What decides how well a small protein binds a VapC family toxin?

The binder covers a surface made of helix faces and the loops between them. It is rich in acidic side chains, with a few greasy patches and some polar, uncharged spots. The target is a type II toxin-antitoxin system VapC family toxin from Opitutae, and the sequence shown may be only one domain of it. The binder is a 93-residue minibinder. Every structure and every effect described here is computed by a model that judges the interface; none is measured.

Target sequence: MIAFDTNHLLRHVLDDDTKQCAHVHSLIESAESADEQIHLLDLVLMETCWVLQSGMDFDREGWCHVLDNLLQDPVFSFDDSGRLWKALDRYRKGKADFDDYLILGHSESIGAKLETFDKKLKKEL

Starting binder, the first template: MPAPPIYGLYIYRRRDGTYGIMVKAVEGKKLYLMSLWGLARSRREARELVRRLASMSEEELEEFVAEAKRRGYDAYISRKGLEYIREALRRFA

Predicted structure:
């Protein structure tokens, strides 16, 4: 099992560099052929979201589709896919940033009540 | 002089057994995306769908996605850059 860093995941999502994308594609094909998975850390997903939205003006609905595609692709594994699906559902319905919903889900998993100054997130608690 | 757009196509088997299609274009610093789920039951059907979509106008692509959503499928198309999505479809058809 290997893990993608943010740049590897971005090459997959963007298909924007011929050499690096070919390498990333070969890693995905190799994992599929070997019936193995590629791990996507929560931190990598958070950074990828930030790069797309802040750096490339990608909208919320677009991120929902990218993340759903990643979650549904059997080649990828995740820290906690159930927590990610819940974060995604909340993100679709809410107004806060994606990382806020990841933080909320993690706080819930350890039984902690999340304190926040974010007005958008407070309305959803 | 602006760099030419970069186009991509990703067809993958989803955990629910259907095939997902992601059509991608990067122009400048912008990502344009068309994403379709649940419409294809095989890689062959997914490729046939790409060929069908490649013959559509911008308006027809938007209506296709809108109709898919009305039928209960998750579908997405960027609001801008449809000319780049069309070129990606033609390239990979």
């Amino acid at each position: 099992m290997i893990a993608f860093d943010t740049n590897h995941l971005l090459r997959h999502v963007l298909d924007d560099d011929t050499k690096q994308c070919a390498h990333v594609h070969s890693l995905i094909e190799s994992a599929e052929s070997a019936d193995e998975q590629i791990h996507l850390l929560d931190l990598v997903l958070m950074e990828t979201c930030w790069v797309l939205q802040s750096g490339m003006d990608f909208d919320r609905e677009g991120w929902c589709h990218v993340l759903d595609n990643l979650l549904q692709d059997p080649v990828f594994s995740f820290d906690d896919s159930g927590r990610l699906w819940k974060a995604l559902d909340r993100y679709r319905k809410g107004k806060a940033d994606f990382d806020d919903y990841l933080i909320l889900g993690h706080s819930e998993s350890i039984g902690a009540k999340l304190e926040t100054f974010d007005k958008k997130l407070k309305k959803e608690l | 002089m602006p760099a030419p757009p970069i186009y991509g196509l990703y067809i993958y088997r989803r955990r629910d057994g259907t095939y997902g299609i992601m059509v991608k274009a990067v122009e400048g610093k912008k990502l344009y995306l068309m994403s379709l789920w649940g419409l294809a039951r095989s890689r062959r059907e997914a490729r046939e769908l790409v060929r069908r979509l490649a013959s559509m106008s911008e308006e027809e692509l938007e209506e296709f996605v809108a109709e898919a959503k009305r039928r209960g499928y998750d579908a997405y198309i960027s609001r801008k850059g449809l000319e780049y999505i069309r070129e990606a479809l033609r390239r990979f058809a």

On the target, the acidic residues include Asp15, Asp16, Asp57, Asp59, Glu61, Asp68 and Asp73. The greasy ones include Leu14, Leu52, Met56 and Phe58. Each mutant below carries one or two replacements in the binder and is compared with the template of that moment.

Q: What happens with arginine 13 to threonine and tyrosine 76 to lysine? Arg13 only grazes the target's Gln72, Asp73 and Pro74, while Tyr76 hydrogen-bonds to Asp59 and rests against Glu61, Gly62 and His65.

A: The mutant is expected to be a weaker binder, so the template stays. The model gives no reliable placement for either new side chain. Lysine could suit the acidic neighbors by charge, but it lacks tyrosine's aromatic ring, which may matter more here.

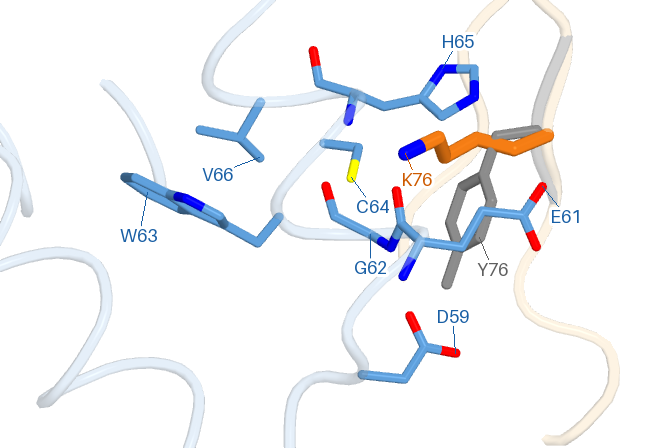
Close-up of tyrosine 76 to lysine, laid onto the earlier design's pose, near target residues Asp59, Glu61, Gly62 and His65; the old side chain is gray, the new one orange and the target blue. These views use one predicted model apiece and draw its polar contacts as dashes; the text follows the consensus of the predictions, so the two can differ.

Q: What about arginine 13 to glutamine with lysine 30 to arginine? Arg13 has the same light contacts as before, and Lys30 forms a salt bridge with the target's Asp57.

A: Predicted binding is reduced, and the template is kept. Neither new residue is placed with confidence. Arginine keeps the positive charge at 30, so charge alone doesn't explain the drop, and the two replacements can't be separated.

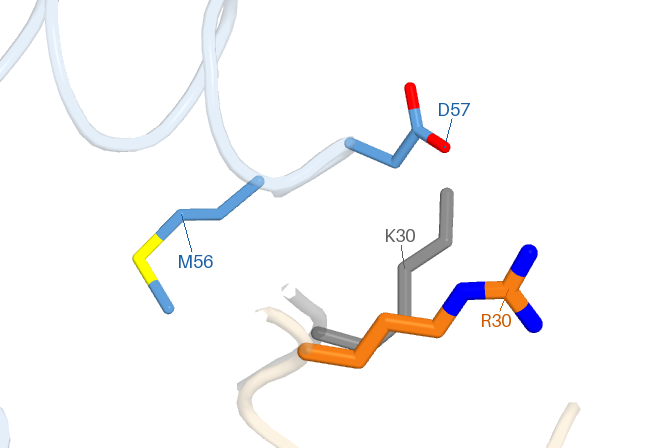
Close-up of lysine 30 to arginine, with target residues Met56 and Asp57.

Q: How does the template respond to aspartate 16 to glutamate plus lysine 24 to glutamate? The binder's Asp16 lightly touches the target's Gln72. Lys24 forms a salt bridge with Asp15 and hydrogen-bonds to the backbone of His12 and Val13.

A: The pair is predicted to be damaging and is dropped. No dependable contacts can be read for the new residues. A likely reason is that glutamate 24 puts a negative charge near the target's own negative Asp15.

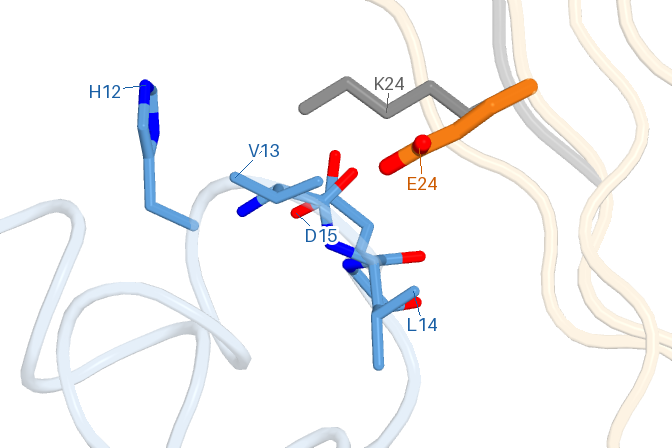
Close-up of lysine 24 to glutamate, laid onto the earlier design's pose, near target residues His12, Val13, Leu14 and Asp15.

Q: Can tyrosine 10 become phenylalanine while leucine 31 becomes valine? Tyr10 lies against the target's His12 and hydrogen-bonds to Asp73; Leu31 sits on Leu14 and Phe58.

A: Predicted affinity falls, and the template is unchanged. The new contacts are too uncertain to describe. Phenylalanine can't make tyrosine's side-chain hydrogen bond and valine is smaller than leucine, so either loss, or both, may contribute.

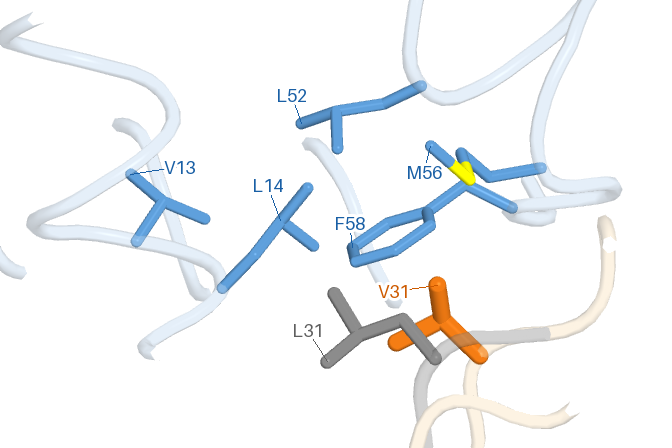
Close-up of leucine 31 to valine, with target residues Val13, Leu14, Leu52, Met56 and Phe58.

Q: What do aspartate 74 to glutamate and tyrosine 76 to leucine do together? The binder's Asp74 lies close to the target's Asp68, a like charge. Tyr76 has the contacts already described, including its hydrogen bond to Asp59.

A: This mutant is expected to be a weaker binder and is not carried forward. Again, the model doesn't settle on a trustworthy position for either residue. Leucine lacks both the ring and the polar group of tyrosine, while glutamate leaves the like charges in place.

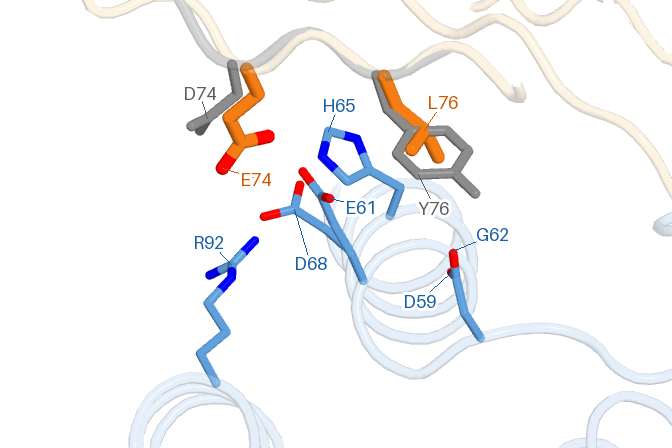
Close-up of tyrosine 76 to leucine and aspartate 74 to glutamate, laid onto the earlier design's pose, near target residues Asp59, Glu61, His65 and Asp68.

Q: And tyrosine 12 to leucine with aspartate 16 to leucine? Tyr12 packs against the target's Asn69 and Asp73 and hydrogen-bonds to Asn69; the binder's Asp16 makes only a light contact with Gln72.

A: The double replacement is predicted to be damaging, and the template stands. Its interface can't be read reliably. One possible cause is the loss of an aromatic ring at 12, though the change at 16 also removes a charge.

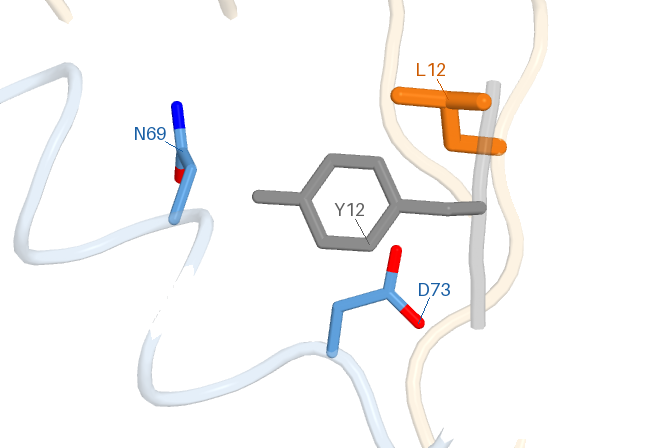
Close-up of tyrosine 12 to leucine, with target residues Asn69 and Asp73.

Q: What does isoleucine 6 to threonine do on its own? Ile6 packs against the target's Asp16.

A: Predicted affinity rises by a large margin, and this mutant becomes the template. Thr6 still packs against Asp16, while Lys30 loses its packing on Asp57. Threonine is more polar than isoleucine, which probably suits a charged neighbor better.

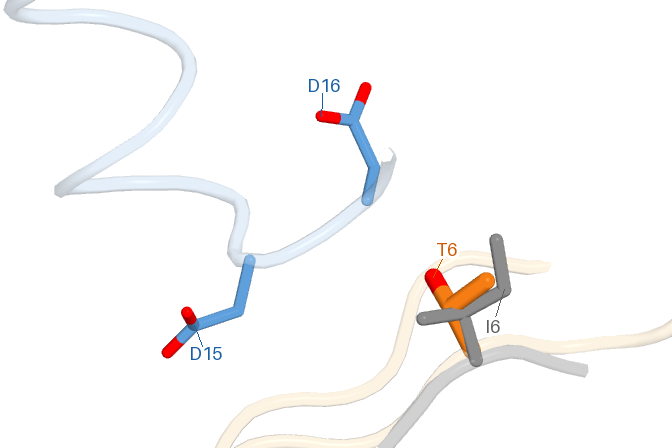
Close-up of isoleucine 6 to threonine, with target residues Asp15 and Asp16.

Q: Does aspartate 74 to threonine, alone, change the new template? Here the binder's Asp74 just brushes the target's His65.

A: Predicted binding is reduced, so Asp74 remains in the template. Thr74 does pack more fully against His65, but Lys24 loses its hydrogen bond to the backbone of Val13. That loss may outweigh the local gain, though the contacts don't show how the two are linked.

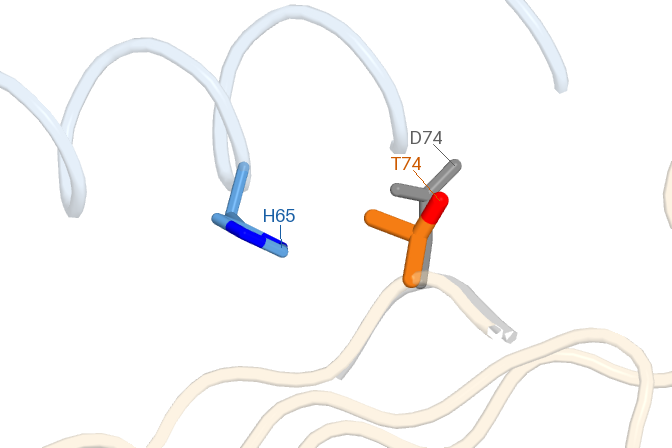
Close-up of aspartate 74 to threonine, with target residue His65.

Q: What follows from arginine 15 to leucine and lysine 30 to tyrosine? The Arg15 side chain hydrogen-bonds to the backbone of the target's Leu71, Asp73 and Phe76, and Lys30 holds a salt bridge with Asp57.

A: The mutant is expected to be a weaker binder, and it is set aside. Leu15 keeps its backbone pairing with Gln72 and its packing on Gln72 and Pro74, but not the side-chain hydrogen bonds. Tyr30 packs on Asp57 without a salt bridge. Both positions lose polar or charged contacts, and their shares can't be told apart.

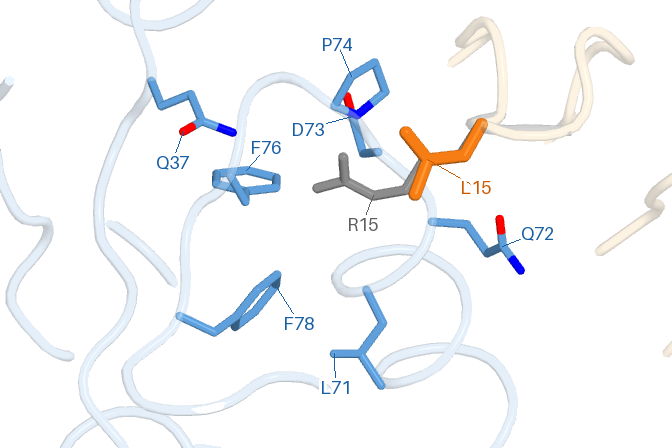
Close-up of arginine 15 to leucine, near target residues Leu71, Gln72, Asp73, Pro74 and Phe76.

Q: How do serine 35 to histidine and tryptophan 37 to tyrosine fare? Ser35 hydrogen-bonds to the target's His65, and Trp37 packs on His65 and Asp68.

A: Predicted affinity falls steeply, and the template is retained. Neither new side chain has a believable position. Histidine is bulkier than serine and tyrosine is smaller than tryptophan, so the fit may suffer at either site.

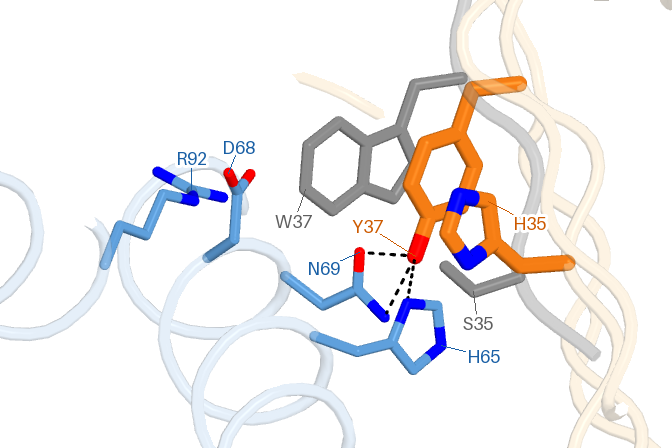
Close-up of tryptophan 37 to tyrosine and serine 35 to histidine, with target residues His65, Asp68 and Asn69.

Q: And if tryptophan 37 alone becomes arginine? The residue replaced makes the same contacts with the target's His65 and Asp68.

A: This single replacement is predicted to be severely damaging, so Trp37 stays. No firm new contacts emerge. Arginine's charge could suit Asp68, but it probably can't replace the broad aromatic surface of tryptophan.

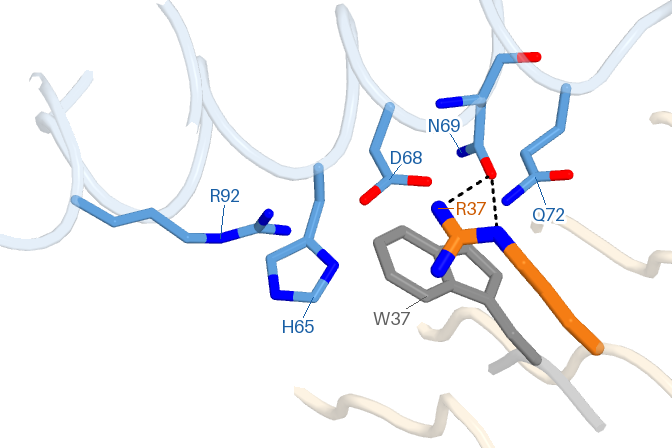
Close-up of tryptophan 37 to arginine, with target residues His65, Asp68, Asn69 and Gln72.

Q: What of lysine 29 to leucine with tyrosine 76 to histidine? Lys29 lightly touches the target's Gly55 and Met56. Tyr76 hydrogen-bonds to Asp59 and packs on Asp59, Glu61, Gly62 and His65.

A: The mutant is expected to be a much weaker binder, and the template doesn't change. The replaced side chains have no dependable placement. Histidine has a smaller ring than tyrosine, which may cost contact, but the change at 29 could also play a part.

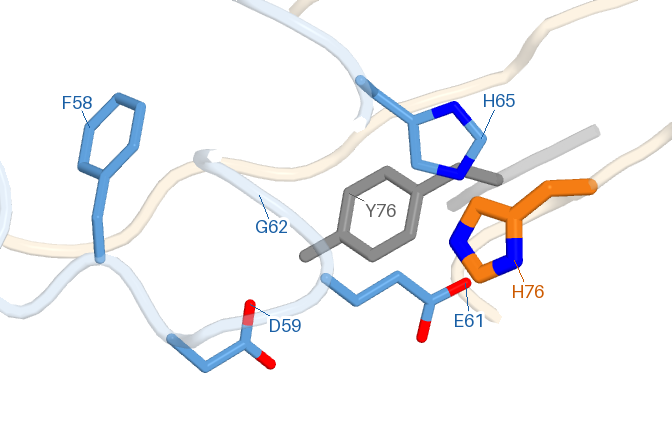
Close-up of tyrosine 76 to histidine, with target residues Phe58, Asp59, Glu61, Gly62 and His65.

Q: What is the effect of leucine 9 to glutamate and tyrosine 12 to phenylalanine? Leu9 scarcely contacts the target's Asp15, and Tyr12 packs on Asn69 and Asp73 with a hydrogen bond to Asn69.

A: Predicted binding is improved, and the pair enters the template. Glu9 still has only a slight contact with Asp15. Phe12 keeps the packing but not the hydrogen bond, while Ser35 now hydrogen-bonds to Asn69 instead of His65. That switch may compensate, but the gain can't be assigned to either replacement.

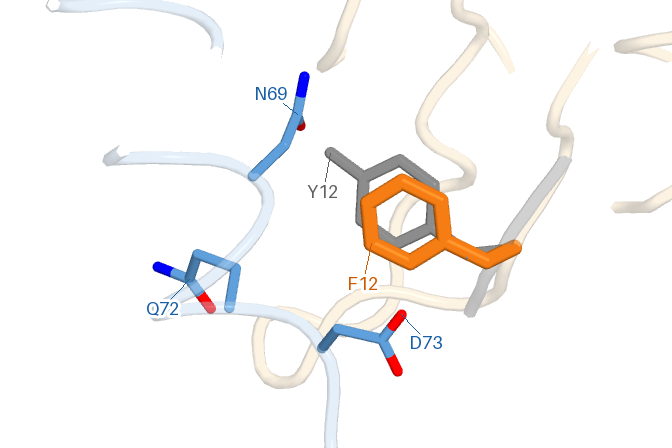
Close-up of tyrosine 12 to phenylalanine, with target residues Asn69, Gln72 and Asp73.

Q: Is aspartate 16 to asparagine, a small change, of any consequence? The binder's Asp16 touches the target's Gln72 only lightly.

A: It is predicted to be strongly damaging, and Asp16 is kept. Asn16 has the same light contact, and the binder's Asp74 now sits close to the like-charged Asp68. That repulsion may contribute, but the contacts hardly explain so large a drop.

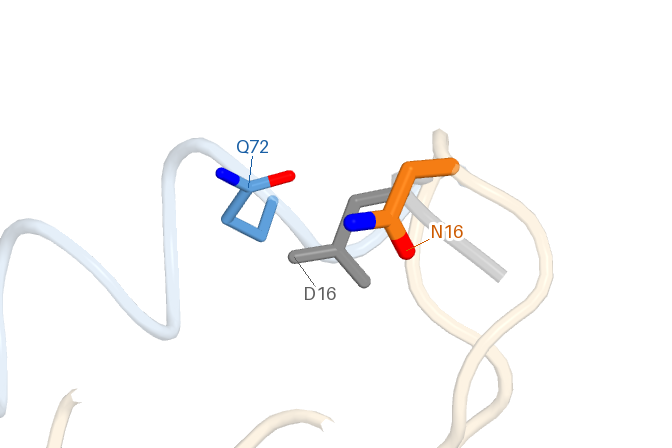
Close-up of aspartate 16 to asparagine, with target residue Gln72.

Q: What if arginine 14 becomes leucine? Arg14 forms a salt bridge with the target's Asp68, hydrogen-bonds to Asn69 and packs on Gln72.

A: Predicted affinity falls sharply, so the template keeps Arg14. Leucine's position is not resolved with confidence. The likely reason is simple: an uncharged side chain can't form the salt bridge.

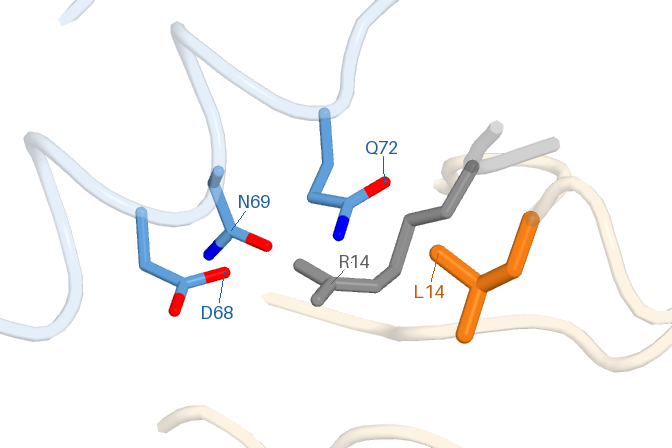
Close-up of arginine 14 to leucine, laid onto the earlier design's pose, near target residues Asp68, Asn69 and Gln72.

Q: Finally, what do leucine 31 to tyrosine and aspartate 74 to threonine do together? Leu31 packs on the target's Leu14 and Phe58, and the binder's Asp74 grazes His65.

A: The combination is predicted to be advantageous and is carried forward. Tyr31 packs on Val13, Leu14, Leu52, Met56 and Phe58 and hydrogen-bonds to the backbone of Val13; Thr74 packs on His65. Since threonine 74 alone lowered the prediction in an earlier template, the larger tyrosine is the likelier source of the gain.

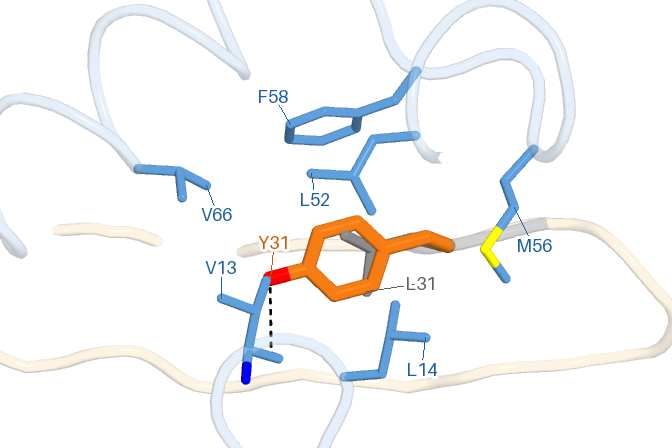
Close-up of leucine 31 to tyrosine, with target residues Val13, Leu14, Leu52, Met56 and Phe58.

This last mutant is the best design overall, predicted to bind far better than the starting one. It carries Thr6, Glu9, Phe12, Tyr31 and Thr74.

Final binder: MPAPPTYGEYIFRRRDGTYGIMVKAVEGKKYYLMSLWGLARSRREARELVRRLASMSEEELEEFVAEAKRRGYTAYISRKGLEYIREALRRFA

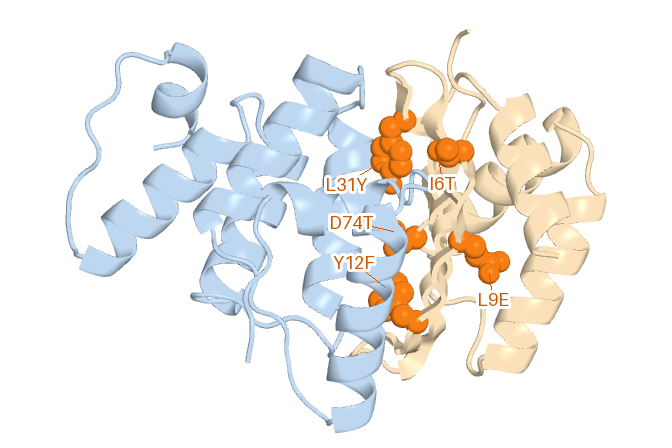
The whole final complex, with the target pale blue, the binder pale orange and the side chains that differ from the start as orange spheres.

Q: What does this target want from a binder?

A: The predictions favor positive side chains opposite its acids. Arg14 faces Asp68, and its loss alone is costly. Lys24 near Asp15, Lys30 at Asp57 and Arg15 on the backbone of the 71 to 76 stretch also look worth keeping, although their replacements were tested only in pairs.

Large aromatic residues matter too. Trp37 against His65, Asp68 and Asn69 is the clearest case, since arginine alone there is strongly unfavorable. Tyr76 beside Asp59, Glu61 and His65 looks similar, as lysine, leucine and histidine all came with weaker predictions, each alongside a second change. Position 12 accepts phenylalanine in a favorable pair, and position 31 appears to reward tyrosine over the greasy patch around Leu14 and Phe58.

Near the target's Asp16, position 6 favors a small polar residue over a greasy one. The binder's own Asp16 should stay, even though its contacts don't fully show why. Threonine 74 depends on context: unfavorable alone, acceptable beside Tyr31. What the predictions advise against is removing the charge at 14, giving up the tryptophan at 37, or, more tentatively, placing a negative charge at 24.